# Mutational analysis of a minibinder against an Oceanospirillales nucleoside-binding protein

A phenylalanine ends the target chain and marks one end of the site on this nucleoside-binding protein from Oceanospirillales. The 67-residue starting binder pairs two strands with the backbone leading up to it, and lays a helix across the adjoining sheet and loop. All structures and effects on binding are computed, so they are plausible estimates rather than measurements.

Target sequence, possibly a single domain: MAPRLSLTYVTNKQMSVGIIKDVLIASTWESGDGFNNYLYGLGVALAVPGFKYFNINLYQVDNDLWDDDEQVTLTWGLPFTVAGANFLFDGFLDYSTASDTNAREMNFTSQIKWDLGPLIGATAPFYVGMEYAYWNNKFGIDGVNERNPCLLVKWHF

Starting binder: EYIILKSPNLKIFFLKSGENKQLIILLSFSELEVPDDDDAQEKIDKIEPLDIIHELKQRLRFFELEQ

Predicted starting complex, target first:
């Protein structure tokens, strides 16, 4: 196992500017066997009505081996109820820039799931539902596109 | 920590972080479009051994989001 050093610095300052709850700055340095990878992130947590969390993150990847790359990431968690049943809609959207070696990539992956925990007397979530991945230019390869609907069971314990 | 059991359509993950544990079962109906292009096929062949790592990263993202 080659040694990898990962140093992440996260600072936040709670700011109330419209729907903005928090601002985050993250910096990650990965170093190994003749290799350096620098990741810089700026994120905001938004107070969107109904959402448990809604975050927008910007990352820049500065890499010794490949062209620099930039990515926007959205993450969300939306609990909701239908006829007394508890559901969760959560997921992420990654959108990255193209480089000489990589095509512009988008990864939208989300889950909609029913929490059966209350019906079976469990205190931890027991999810049944679906996951859908919508992935354009997967792995940064132009024209490699995936459409992946899944049936999902997820048991927390 | 993790354990992976995988086939083309059925994927099973066991994830543990501290006291948080998850068993995840996915029945996948994936449709993958690949261009009829030697360059694209060569790139995919180089990445294919790393696919399990990418799949695990996907599962860990949801694991962290749900915490």
């Amino acid at each position: 196992m080659a040694p990898r050093l990962s140093l992440t610095y996260v600072t936040n300052k709670q700011m109330s500017v419209g729907i903005i709850k928090d601002v985050l700055i993250a910096s990650t340095w990965e170093s190994g066997d003749g290799f350096n990878n620098y990741l810089y992130g700026l994120g905001v947590a938004l107070a969107v009505p109904g959402f448990k969390y809604f975050n927008i993150n910007l990352y820049q990847v500065d890499n010794d081996l490949w062209d620099d790359d930039e990515q926007v990431t959205l993450t969300w968690g939306l609990p909701f109820t239908v006829a007394g049943a508890n559901f969760l809609f959560d997921g992420f959207l990654d959108y990255s820039t193209a480089s000489d070696t990589n095509a512009r990539e988008m990864n939208f992956t989300s889950q909609i799931k029913w929490d059966l925990g209350p019906l079976i007397g469990a205190t931890a979530p027991f999810y049944v539902g679906m996951e859908y991945a919508y992935w354009n230019n997967k792995f940064g390869i132009d024209g490699v596109n995936e459409r992946n609907p899944c049936l999902l069971v997820k048991w927390h314990f | 920590e993790y354990i992976i059991l995988k086939s083309p359509n059925l994927k099973i993950f066991f994830l543990k972080s501290g006291e948080n544990k998850q068993l995840i079962i996915l029945l996948s109906f994936s449709e993958l479009e690949v261009p009829d292009d030697d360059d694209a096929q060569e790139k995919i062949d180089k990445i294919e051994p790393l696919d399990i790592i990418h799949e695990l990263k996907q599962r860990l993202r949801f694991f962290e989001l749900e915490q």

Each design introduces mutations into the best binder so far, called the parent, and is compared with it. Mutations are carried forward only where stated.

## 1. Positions 14 and 40

Methionine in place of Phe14, with valine in place of Ala40, is predicted to be tolerated. Methionine preserves the packing against target Phe157, and valine rests on target Ile141, which alanine only grazes. The added hydrophobic contact brings no evident net gain.

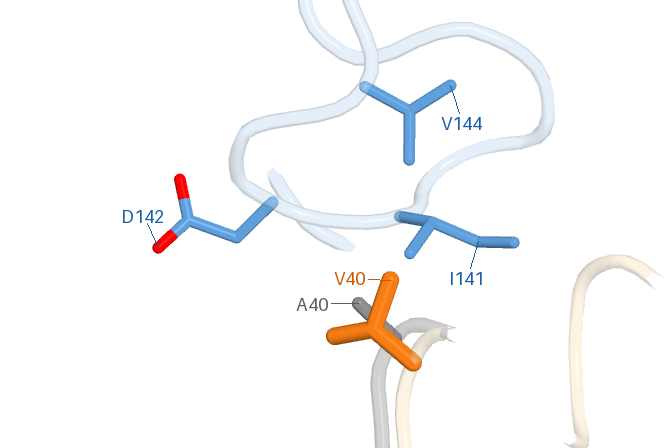
Valine (orange) in place of Ala40 (gray), with target Ile141, Asp142 and Val144 (blue). Here and below, any dashes link polar atoms that lie close in one sampled model; only those that persist from model to model count as bonds in the text.

## 2. Positions 25 and 32

Phenylalanine in place of Ile25 and glycine in place of Leu32 are together predicted to be damaging. Phenylalanine keeps the backbone hydrogen bond to target Val153 and adds packing there. Glycine gives up leucine's contact with target Glu146, which also loses its hydrogen bond to binder Ser30. A flexible glycine may loosen this strand.

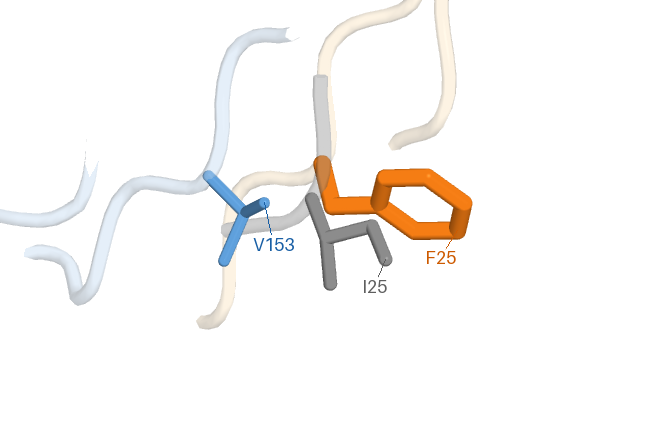
Phenylalanine in place of Ile25, with target Val153.

## 3. Positions 25 and 33

Paired with asparagine in place of Glu33, phenylalanine in place of Ile25 is predicted to be tolerated. Backbone bonds to target Val153 and Asn145 persist, although packing on Asn145 is lost. This suggests that glycine is the likelier liability in design 2.

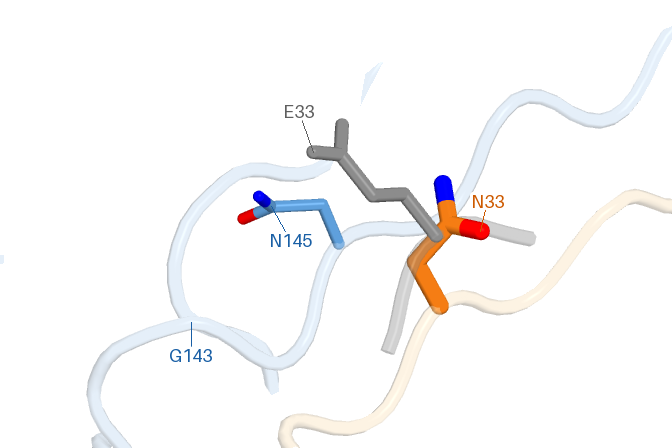
Asparagine in place of Glu33, with target Gly143 and Asn145.

## 4. Positions 40 and 61

This design combines valine in place of Ala40 with lysine in place of Arg61, and is predicted to be tolerated. Valine again reaches target Ile141. Lysine, long and positive like arginine, retains both the packing on target Phe92 and the salt bridge to target Asp94.

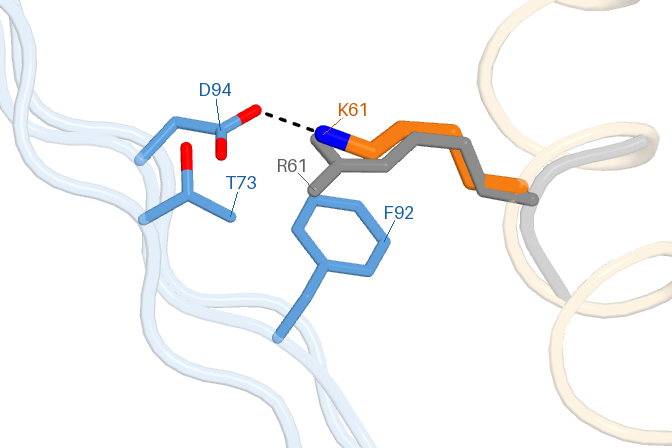
Lysine in place of Arg61, with target Thr73, Phe92 and Asp94.

## 5. Positions 31 and 35

For aspartate in place of Glu31 plus glutamate in place of Pro35, the predicted effect is damaging. Position 31 loses its backbone bond to target Arg147. Position 35 gains hydrogen bonds to target Gly143 and Asn145 but leaves Val144. Aspartate's poor fit to strands or the loss of proline's rigidity could be responsible.

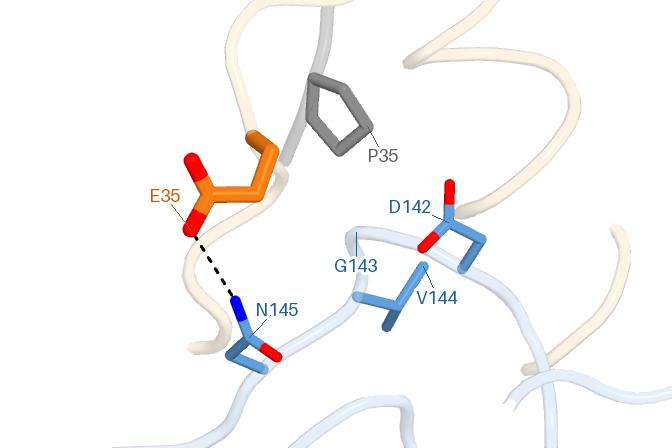
Glutamate in place of Pro35, with target Gly143, Val144 and Asn145.

## 6. Position 29

Isoleucine in place of Phe29 is predicted to be tolerated. This loop residue bonds to target Pro149 through its backbone both before and after, so the aromatic ring appears dispensable.

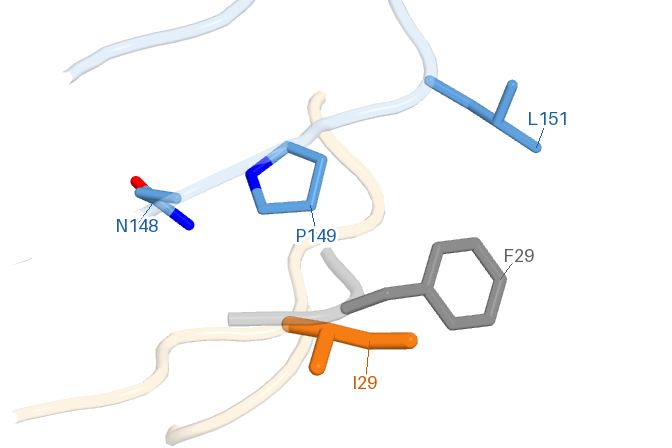
Isoleucine in place of Phe29, with target Asn148, Pro149 and Leu151.

## 7. Positions 24 and 65

Valine in place of Ile24, with asparagine in place of Leu65, is predicted to be highly advantageous, and this design becomes the parent. Valine, smaller but still well suited to a strand, stays against target Lys154. Asparagine still touches target Tyr53 but lacks leucine's backbone hydrogen bond to it and its packing on target Thr75 and Gly91. Elsewhere on the helix, binder Asp51 and His54 gain contacts with target Phe139 and Trp135, respectively. The helix may settle better, but these mixed changes do not readily explain so large a gain, and neither mutation can be credited alone.

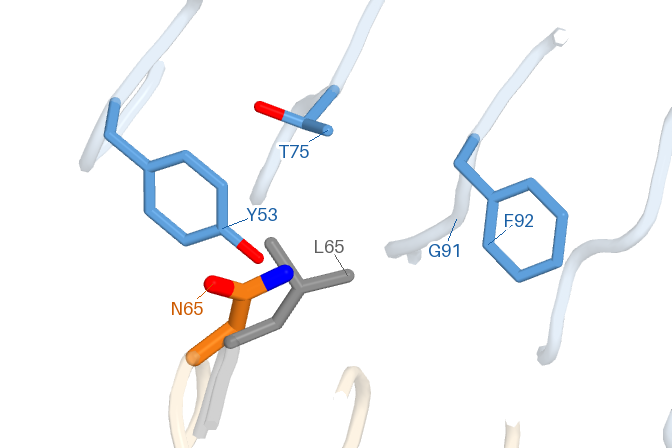
Asparagine in place of Leu65, with target Tyr53, Thr75, Gly91 and Phe92.

## 8. Position 59

In the new parent, glutamine in place of Arg59 is predicted to be tolerated. The salt bridge to target Glu131 becomes a hydrogen bond, suggesting that a neutral polar partner suffices for this carboxylate.

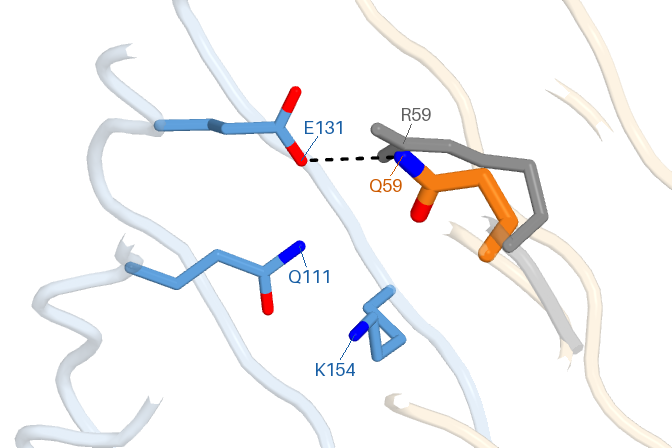
Glutamine in place of Arg59, with target Gln111, Glu131 and Lys154.

## 9. Position 59

Lysine in place of Arg59 leaves the prediction essentially unchanged. It preserves the salt bridge to target Glu131 and, like glutamine, matches the parent. A long hydrogen-bond donor is the feature all three residues share.

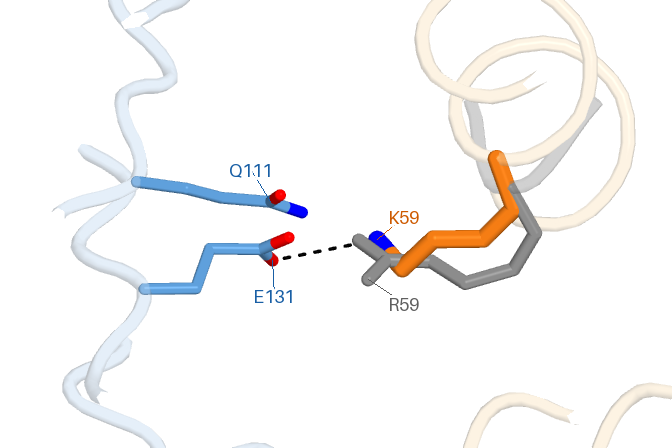
Lysine in place of Arg59, with target Gln111 and Glu131.

## 10. Position 61

Histidine in place of Arg61 is predicted to be damaging. Packing on target Phe92 survives, but the salt bridge to target Asp94 is reduced to a hydrogen bond, and binder Asp51 loses its contacts with target Lys138 and Phe139. Shorter and mostly neutral, histidine probably lacks the reach or charge that arginine and lysine supply.

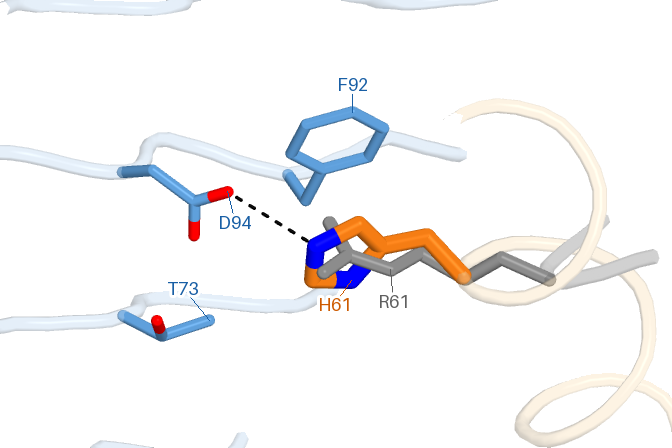
Histidine in place of Arg61, with target Thr73, Phe92 and Asp94.

## 11. Positions 51 and 61

Combining glutamate in place of Asp51 with lysine in place of Arg61 is predicted to be tolerated. Lysine again maintains the salt bridge to target Asp94. Glutamate gives up aspartate's salt bridge to target Lys138 and its packing on target Phe139, so neither contact seems essential.

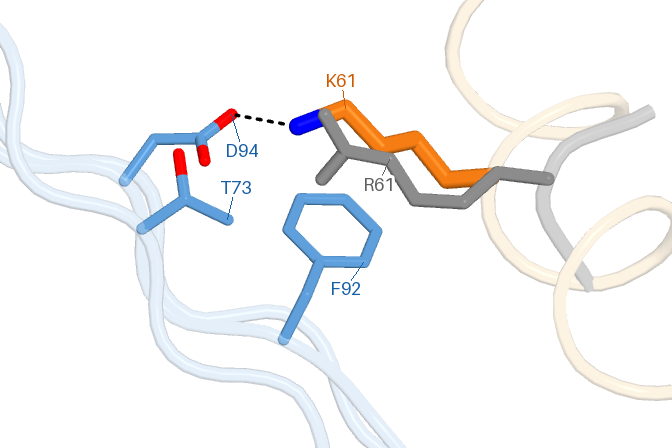
Lysine in place of Arg61, with target Thr73, Phe92 and Asp94.

## 12. Positions 31 and 62

Alanine in place of Glu31 and histidine in place of Phe62 are jointly predicted to be tolerated. Alanine keeps the backbone bond to target Arg147 that is lost in design 5. Histidine stays on target Phe92 and Gln111 while withdrawing from Asp90, Gly91 and Thr109. A smaller ring apparently covers enough of this patch.

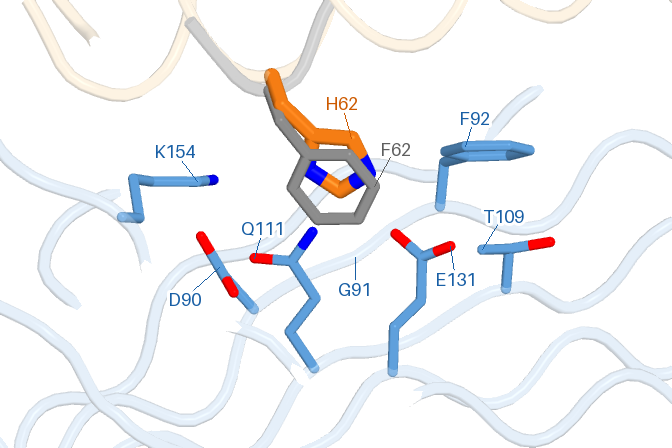
Histidine in place of Phe62, with target Asp90, Gly91, Phe92, Thr109 and Gln111.

## 13. Position 22

With tyrosine in place of Gln22, the effect is predicted to be damaging. Tyrosine still lies against target Lys154 and His156 but lacks glutamine's hydrogen bond to His156. Either that loss or the bulk of the rigid ring could matter, and this design alone cannot distinguish them.

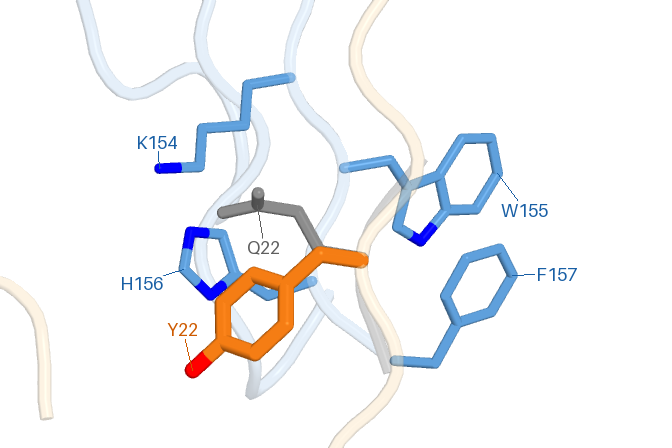
Tyrosine in place of Gln22, with target Lys154 and His156.

## 14. Positions 25 and 51

Glutamine in place of Ile25, alongside lysine in place of Asp51, is predicted to be damaging. Glutamine retains the backbone bond to target Val153 but removes a hydrophobic side chain from the strand. Lysine remains on target Phe139, but its reversed charge cannot pair with target Lys138. Binder Ser30, Glu31 and Glu33 also lose hydrogen bonds to the target. Since design 11 tolerates losing the salt bridge, the added positive charge or disturbed strand pairing seems a likelier cause.

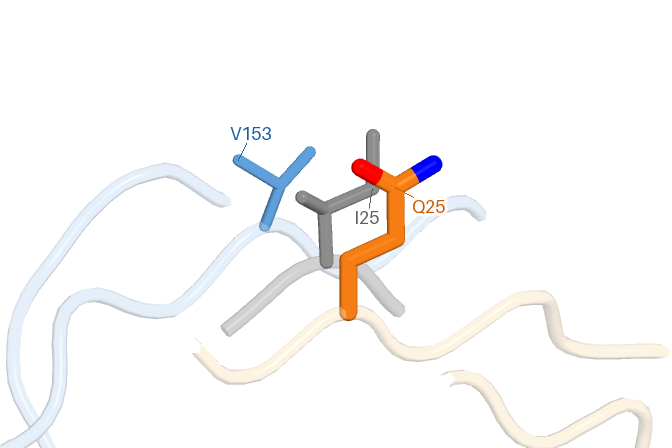
Glutamine in place of Ile25, with target Val153.

## 15. Positions 21 and 24

Aspartate in place of both Lys21 and Val24 is predicted to be severely damaging. Position 21 keeps its contacts with target Phe157, and position 24 even adds a salt bridge to target Lys154, so their own contacts do not explain the result. Aspartate favors strands poorly, and two in one strand may destabilize it. Between them, binder Gln22 loses its hydrogen bond to target His156.

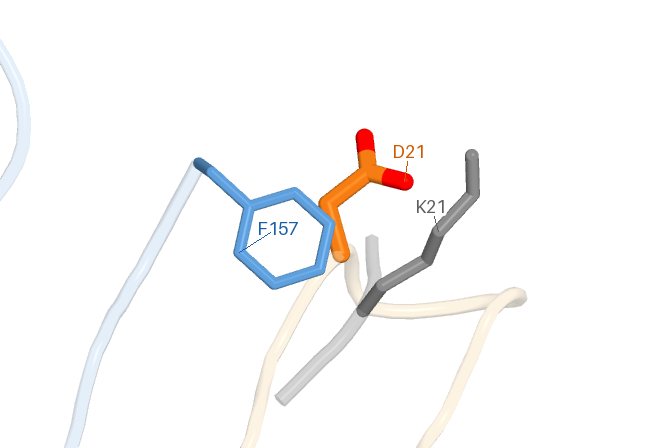
Aspartate in place of Lys21, with target Phe157.

## 16. Position 22

Alanine in place of Gln22 is predicted to be advantageous and is carried forward. It still touches target His156 but gives up the hydrogen bond to it and the packing on target Lys154. That bond is therefore dispensable. With alanine ahead of glutamine and tyrosine behind, size offers the simplest reading: a small side chain may let the paired strands sit together more easily.

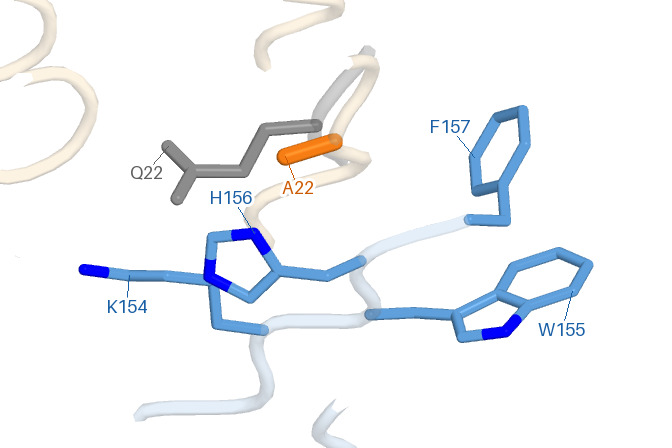
Alanine in place of Gln22, with target Lys154 and His156.

## The final design and the target's preferences

Design 16 is the best overall and is predicted to be far better than the starting binder. It carries alanine in place of Gln22, valine in place of Ile24 and asparagine in place of Leu65.

Final binder: EYIILKSPNLKIFFLKSGENKALVILLSFSELEVPDDDDAQEKIDKIEPLDIIHELKQRLRFFENEQ

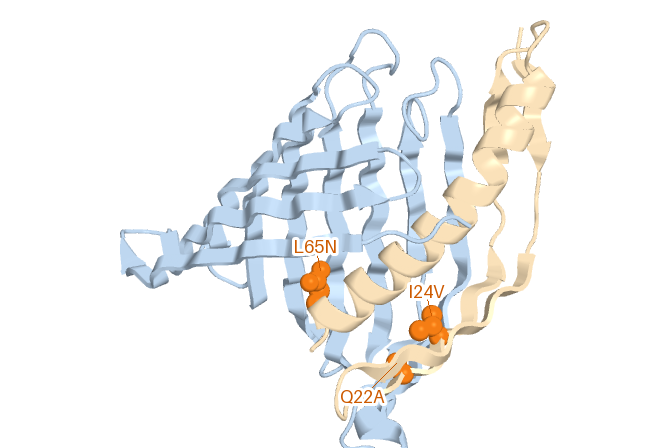
The final complex, with the target in pale blue, the binder in pale orange and side chains that differ from the start as orange spheres.

The predictions favor a binder whose residues 21 to 33 keep their backbone pairing with the target from Phe157 to Asn145. Along this stretch, they prefer a small side chain at position 22, with valine at 24 and hydrophobic residues retained at 25 and 32. Valine 24 is supported only together with asparagine 65, which meets target Tyr53.

On the binder helix, they favor a long positive side chain at 61 for target Phe92 and Asp94. They accept a long hydrogen-bond donor at 59 for target Glu131, and either phenylalanine or histidine at 62 against target Phe92.

The predictions disfavor tyrosine at 22 and histidine at 61. On the less certain evidence of paired mutations, they also discourage glycine at 32, aspartates at 21 and 24, aspartate at 31 with glutamate at 35, and glutamine at 25 with lysine at 51. Overall, they appear to reward intact strand pairing more than extra side-chain contacts.